# Designing a minibinder for an Emiliania huxleyi leucine-rich repeat protein

The target is a leucine-rich repeat domain-containing protein from Emiliania huxleyi.

Target sequence: MFRYFFGPEKPPPPPIDPKPWDGNHRLVEVPDGTTHIPRVAFYSKACLQEVTLPSSLVYVGSSSFANCSGLRSITIPDGCSVGKYAFQHCDIRSIVLPAGLKEIRSGTFCGCYRLRKIRLPASLERIQQSAFLWCHDLNHIRLPDGLISIGRSAFAYNNKL

Starting binder sequence: MSNEIREVKFNFDVDGIEVEVTLKYTVYVTGSDIKKGFDQIVKAFEELEKNGEKVTDEHFDEVADKFMEPLLENFGPKVISDEDAEKLN

In silico complex, binder last:
């Protein structure tokens, strides 16, 4: 029900605010208040070099940064969980995992050929199947004392480990 | 080193969702070869969503798992980075 009148010409529609994953940007700041990065949101964004994730973020979706060939580092906020294959085949050299993280899901860092070291949080209980498969440059990893399980092929074909 | 392009076709059926993926490679499977295969999964799910099909993250994850597992079992030692593939030639 409309209680007001627009003049003889229609106003333009309001602009649709683009999502941070729309387009092909080199630098992305995901807005405060964002809680979820959807599945495949930044998939194959070759120009993406830097992403700032807000403290409100609770989920990085499956394959959301897969094949981001320019993305060298990322900080995952505390309280955030990470979906399967989230960083598969990224050129990631540095990642900060959230404190309190319980699991690294299937394939999360699969094919991160340039990942040399990663600090696993003390809270980590599970490293799922293929999580670090084909991390060819990975040469050091300290497994935390509370680790309960390592999935099939989690460290397979890590030539320097 | 053979220059012949080899193909492997994968057909996945997850809860009635059918996805076909073609992996092409020569001697080694490179990151680019895997990406081209995975692109087909991403595109298939984008088209399903555009057509109004009810697909879930679990469906996507299961198809992704079914693609990646045979790569380990059948091609594991043949998988190399694009940079390392260039060094072999």

All structures and binding outcomes here are computed predictions, and none has been measured in an experiment.

## Design 1: Gly31 to Ser, Lys35 to Glu, Asp39 to Asn

Q: How do these substitutions in the binder's first helix affect the predicted favourability of binding?

A: It goes down, so the starting design remains the current lead. Ser31 gains a hydrogen bond to the target's Tyr113, Glu35 gains one to its His89, and Asn39 preserves those to its Tyr43. However, binder Phe38 loses its packing against Tyr43, which may outweigh the gains.

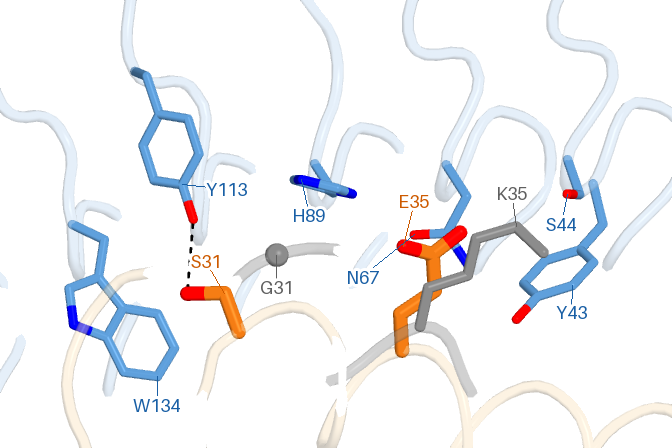
Lys35 to Glu and Gly31 to Ser near target Tyr43, Asn67, His89 and Tyr113, with old side chains gray, new ones orange and target residues blue. Dashes in these pictures mark polar contacts in a single prediction; the text follows the consensus of the predictions, so the two can differ.

## Design 2: Lys35 to Glu, Val42 to Ile, Met68 to Tyr

Q: What do these substitutions do to the modelled strength of the complex?

A: They strengthen it, and all three enter the current lead. In the second helix, Met68 rested against the target's Tyr85. The larger Tyr68 also reaches target Gln88, Cys110 and Trp134, and hydrogen-bonds to Gln88 and His89. Glu35 forms hydrogen bonds with target Tyr43 and Ser44, while Ile42 keeps valine's contacts. A ring with a polar tip plausibly suits this mixed aromatic and polar patch, though the credit cannot be divided.

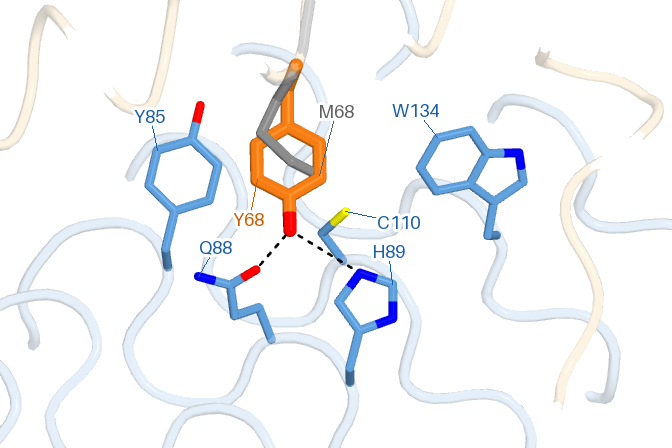
Met68 to Tyr among target Tyr85, Gln88, His89, Cys110 and Trp134.

## Design 3: Phe38 to Trp, Glu49 to Leu, Asp61 to Asn

Q: Is this variant a weaker or stronger partner for the target?

A: Much weaker, the prediction suggests, and it is set aside. In the current lead, Phe38 lies against target Tyr43 and Ser63, Glu49 forms a salt bridge with Arg39, and Asp61 meets Ser62 and Lys84. The variant cannot be placed reliably, so its contacts are unknown. Extra bulk at 38 and the loss of acids near positive target residues are both possible causes.

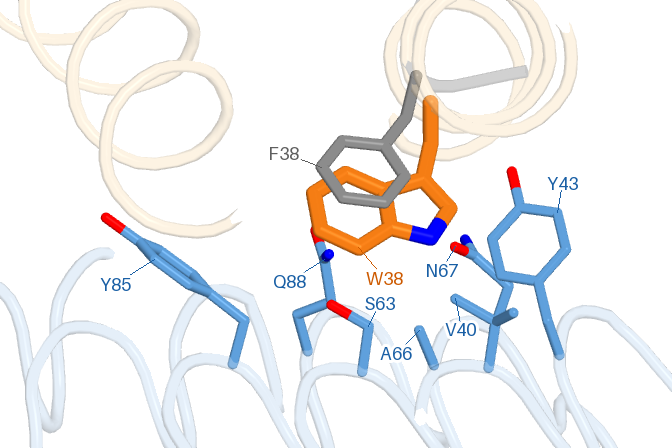
Phe38 to Trp near target Tyr43, Ser63 and Tyr85, with the variant laid onto the earlier design's pose.

## Design 4: Ile34 to Leu, Leu72 to Ala, Ile80 to Val

Q: Is this variant predicted to bind more tightly or more loosely than the current lead?

A: More loosely, so the current lead stays. Ile34 sat against target His89, which Leu34 only grazes. Ala72 still touches target Leu133 but trades leucine's packing against Tyr157 for a backbone hydrogen bond. Loop position 80 stays at the fringe. Thinner hydrophobic packing is a likely explanation.

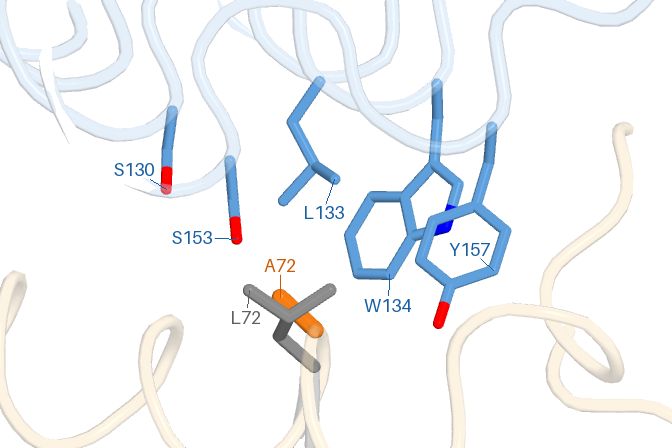
Leu72 to Ala beside target Leu133, Trp134 and Tyr157.

## Design 5: Ile34 to Asn, Asp39 to Trp

Q: Would swapping the current lead for this variant improve predicted binding?

A: No, it would be a large setback. The small, polar Asn34 gives up isoleucine's contact with target His89, and Trp39 touches target Tyr43 without aspartate's hydrogen bond. The binder shifts, meeting the target's N-terminal residues while Glu35 loses contacts with target Tyr43 and Asn67. The new contacts apparently do not compensate.

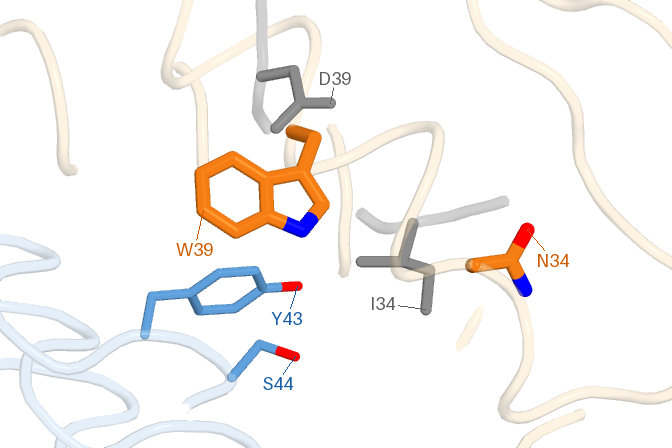
Asp39 to Trp and Ile34 to Asn, with target Tyr43 and Ser44 drawn and the old binder laid onto the new pose.

## Design 6: Asp57 to Gln, Gly76 to Met, Asp84 to Gln

Q: How would you characterise the computed effect on binding?

A: Strongly unfavourable, and the current lead is kept. Asp57 and Asp84 formed salt bridges with target Arg39 and Arg114 respectively, which neutral glutamine cannot do. Gly76 made a backbone hydrogen bond to target Trp134, where methionine may lack room. No trustworthy pose emerges, so these explanations remain inferences.

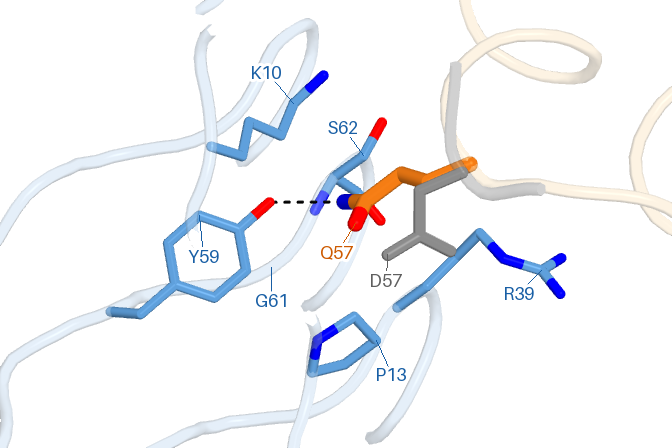
Asp57 to Gln near target Arg39, Tyr59 and Ser62.

## Design 7: Asp39 to Asn, Pro70 to Lys

Q: How does this pair affect the expected favourability of binding?

A: It goes up, and both substitutions join the current lead. Asn39 stays against target Tyr43 but loses the hydrogen bond, while binder Tyr68 gains packing with target His89. Position 70 has no lasting target contact before or after. The contacts explain little, although removing a proline may steady the second helix.

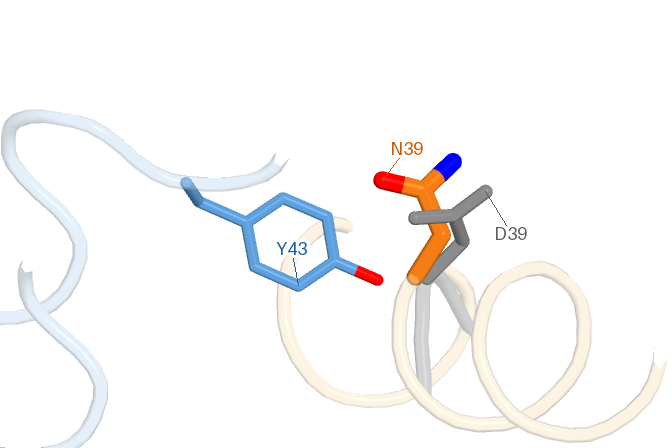
Asp39 to Asn beside target Tyr43.

## Design 8: Leu72 to Glu, Glu83 to Lys

Q: What do these charge changes do to the predicted strength of the complex?

A: Nothing notable, and neither is kept. Glu72 retains leucine's contacts with target Leu133 and Tyr157, and adds contact with Trp134, a salt bridge to Arg152 and a hydrogen bond to Ser153. In the third helix, Lys83 pairs with target Asp91 but puts positive charge near target Arg72 and Arg114, the latter once its glutamate's partner. Gains and losses may cancel.

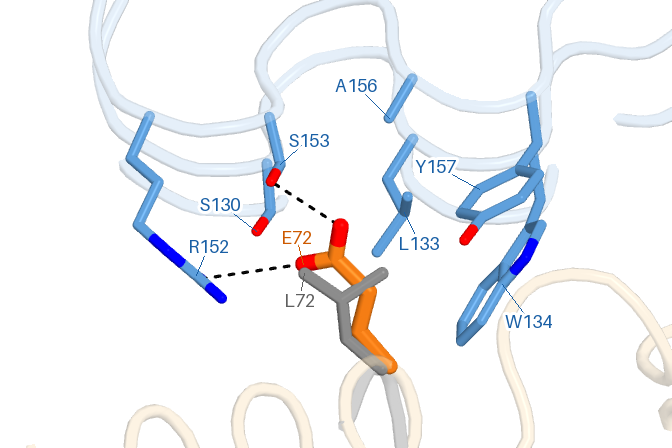
Leu72 to Glu among target Leu133, Trp134, Arg152, Ser153 and Tyr157.

## Design 9: Phe60 to Arg, Asp61 to Tyr, Tyr68 to Leu

Q: Do these substitutions make a weaker or stronger partner?

A: A far weaker one in the model, so they are dropped. Phe60 lay against target Arg39 and Val40, whereas Arg60 brings a like charge close to Arg39. Tyr61 loses aspartate's hydrogen bond to target Ser62. Leu68 keeps target Tyr85 and Cys110 but lets go of Gln88, His89 and Trp134. Each change could contribute.

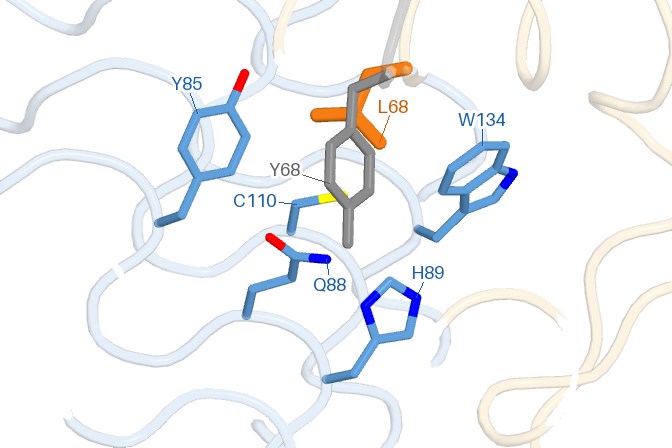
Tyr68 to Leu among target Tyr85, Gln88, His89, Cys110 and Trp134.

## Design 10: Val79 to Trp, Ile80 to Gln

Q: With these loop substitutions, is binding predicted to be tighter or looser?

A: Much looser, and the current lead stands. Val79 touched target Tyr113 and Trp134, and Trp79 extends to His89 and His136 as well. Gln80 only brushes His136. Meanwhile, binder Tyr68 loses its packing against His89, so the large indole may be crowding an existing interaction.

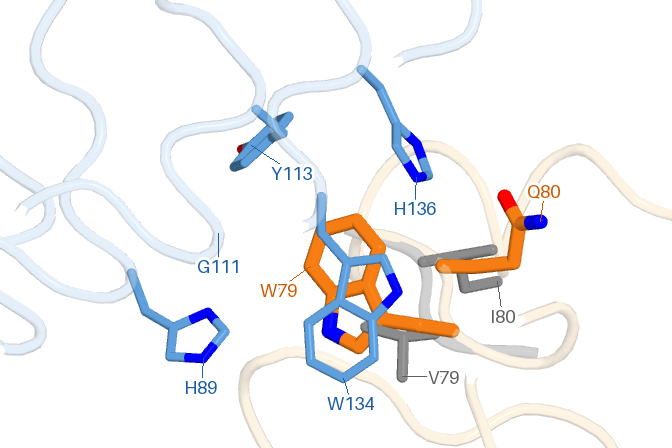
Val79 to Trp and Ile80 to Gln near target His89, Tyr113, Trp134 and His136.

## Design 11: Phe60 to Asp, Leu71 to Lys, Ile80 to Arg

Q: Would this variant be a predicted improvement on the current lead?

A: No, it is a major setback, without a dependable pose. Leu71 and Ile80 made only light target contact, but Phe60 covered target Arg39 and Val40. With arginine and now aspartate at 60 faring badly, the ring may matter more than charge, although both designs carry other substitutions.

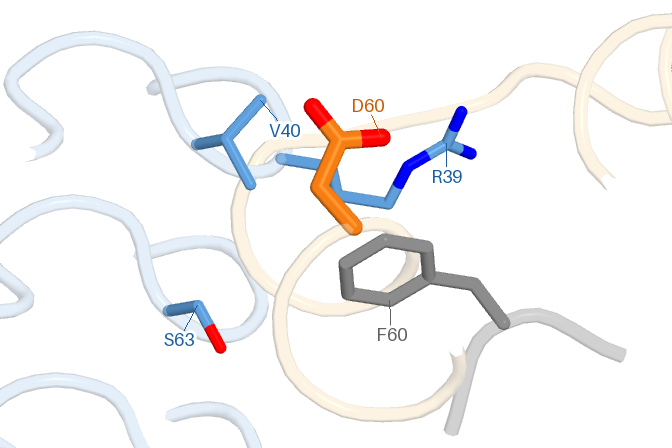
Phe60 to Asp near target Arg39, Val40 and Ser63, with the variant laid onto the earlier design's pose.

## Design 12: Ile34 to Phe, Leu72 to His

Q: What is the modelled effect of this pair on binding?

A: Very unfavourable, so neither is adopted. Phe34 keeps contact with target His89 and adds Gln88. His72 stays against target Tyr157 but leaves Leu133. Leucine and glutamate at 72 both reach these two residues with their carbon chains, so that span may matter. The contacts do not fully explain so large a drop.

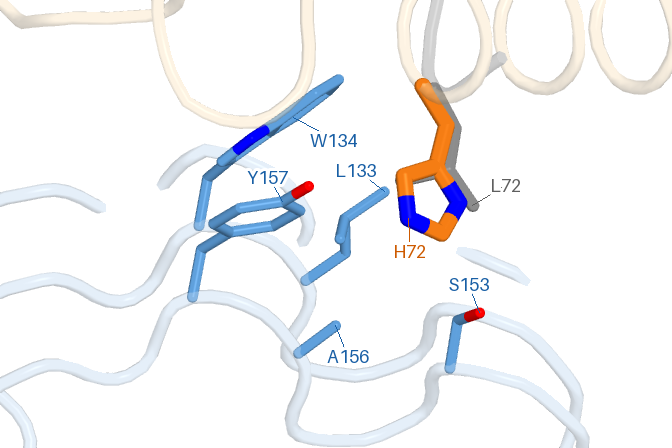
Leu72 to His near target Leu133, Trp134 and Tyr157.

## Design 13: Phe45 to Asn, Ile80 to Leu

Q: How does the computed favourability of binding respond?

A: It is essentially unaffected, and the current lead is retained. Asn45 loses phenylalanine's faint contact with target Arg39, and Leu80 skims target Tyr113 and His136 as isoleucine did. Elsewhere, binder Phe60 gains contact with target Ser62 and Ser63, while binder Ile42 leaves Val40. Both substitutions are peripheral, which may explain the tolerance.

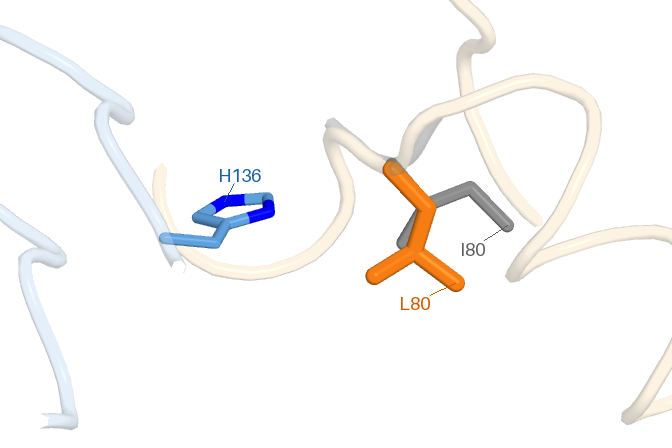
Ile80 to Leu beside target His136.

## Design 14: Gly31 to Ser, Ile80 to Phe

Q: What does this pair do to the expected strength of the complex?

A: It strengthens it, and this becomes the current lead. Glycine hardly reached the target, whereas Ser31 hydrogen-bonds to its Tyr113. Phe80 settles against target His136, which isoleucine merely skimmed. Either could help. Every substitution from design 1 has now been adopted in other company, showing how little a combined result says about its parts.

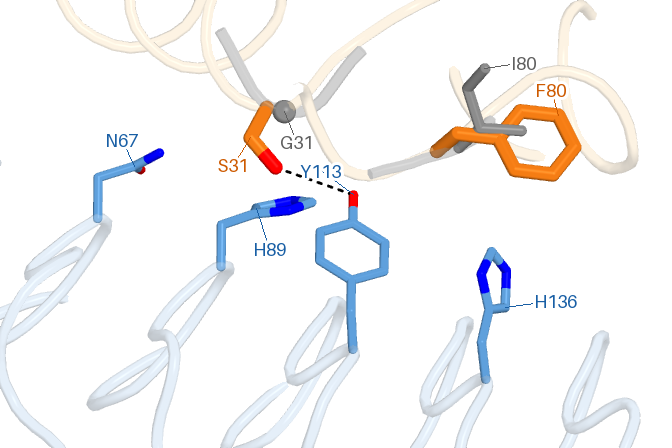
Gly31 to Ser and Ile80 to Phe near target Asn67, His89, Tyr113 and His136.

## Design 15: Ala64 to Leu, Ser81 to Leu

Q: Is the variant with these leucines a weaker or stronger partner?

A: Far weaker by prediction, and it is discarded. Leu64 meets target Tyr85, as alanine did. In the loop, Leu81 reaches target His89, Gly111, Trp134 and His136 in addition to Tyr113, but loses serine's hydrogen bond to Arg114. Binder Ser31 and Glu35 also lose hydrogen bonds, suggesting that the added bulk displaces the first helix.

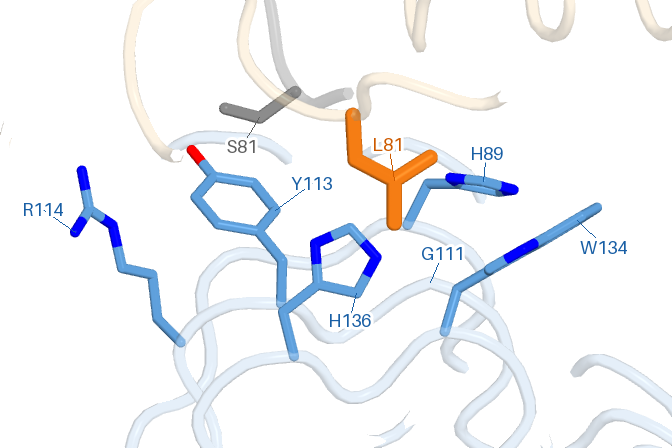
Ser81 to Leu among target His89, Tyr113, Arg114, Trp134 and His136.

## Design 16: Tyr68 to Phe, Pro77 to Ile

Q: Is this variant expected to hold the target more tightly or more loosely?

A: More loosely, leaving the current lead in place. Ile77 touches target Tyr157 just as proline did. Phe68 lacks tyrosine's hydroxyl, so it loses the hydrogen bonds to target Gln88 and His89, along with packing against His89 and Trp134. Binder Ser31 also loses its bond to Tyr113. The hydroxyl probably matters, though it is not tested alone.

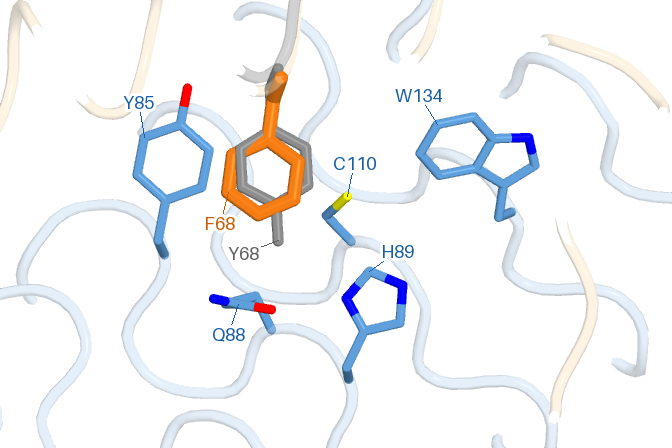
Tyr68 to Phe among target Tyr85, Gln88, His89, Cys110 and Trp134.

## Design 17: Glu35 to Gln, Phe80 to Leu

Q: Would replacing the current lead with this variant improve modelled binding?

A: No, it is a lateral move and is not kept. Gln35 trades glutamate's hydrogen bond to target Ser44 for new ones to Tyr43, Gln88 and His89. Leu80 gives up the firmer contact with target His136. These changes may offset each other, or both may matter little.

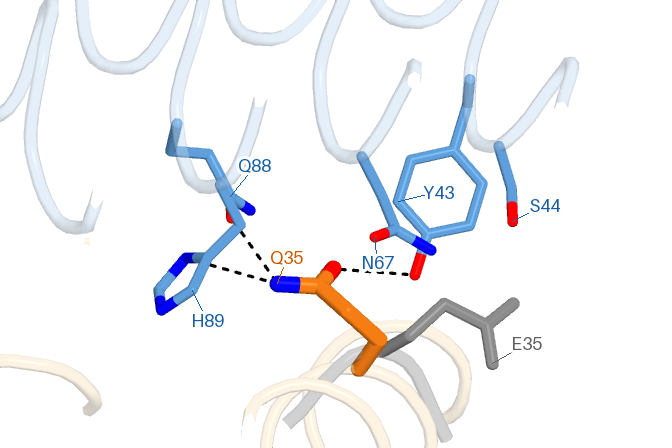
Glu35 to Gln among target Tyr43, Ser44, Asn67, Gln88 and His89.

## The final design

Design 14 is the best overall, and is predicted to bind far better than the start, with a confidently modelled interface. It carries Gly31 to Ser, Lys35 to Glu, Asp39 to Asn, Val42 to Ile, Met68 to Tyr, Pro70 to Lys and Ile80 to Phe.

Final binder sequence: MSNEIREVKFNFDVDGIEVEVTLKYTVYVTSSDIEKGFNQIIKAFEELEKNGEKVTDEHFDEVADKFYEKLLENFGPKVFSDEDAEKLN

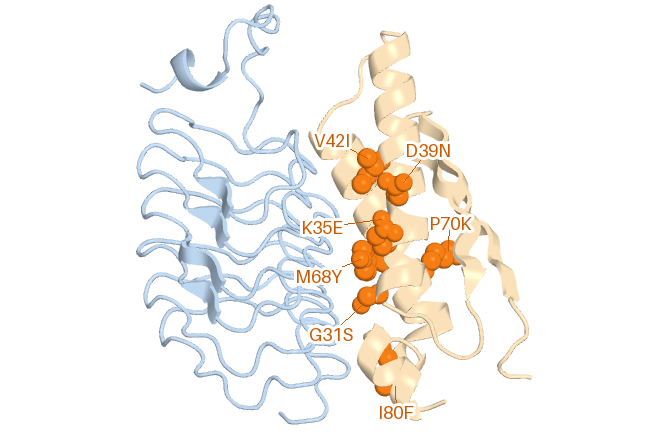
The final complex, with the target pale blue, the binder pale orange and side chains that differ from the start as orange spheres.

## What this target wants from a binder

No substitution is tested alone, so these preferences are inferred. The predictions favour tyrosine at binder position 68, its ring against target Tyr85 and Trp134 and its hydroxyl bonded to Gln88 and His89. They favour hydrophobic packing from binder Ile34 against target His89, Phe38 and Ile42 against Tyr43, and Phe60 against Arg39 and Val40. Position 72 appears to need a chain spanning target Leu133 and Tyr157.

Around this core, the predictions favour acids facing the target's positive residues: binder Glu49 and Asp57 at Arg39, Asp61 and Asp65 at Lys84, Glu69 at Arg152, and Glu83 and Asp84 at Arg114. Hydrogen-bonding side chains suit binder positions 31 (Ser), 35 (Glu or Gln) and 81 (Ser), while 80 accepts Phe or Leu.

The predictions argue against charge at binder position 60, removing the acids near target arginines, and adding bulk at 38, 39, 64, 76, 79 or 81. A side chain that touches more of the target may still cost predicted affinity if it disturbs the contacts already there.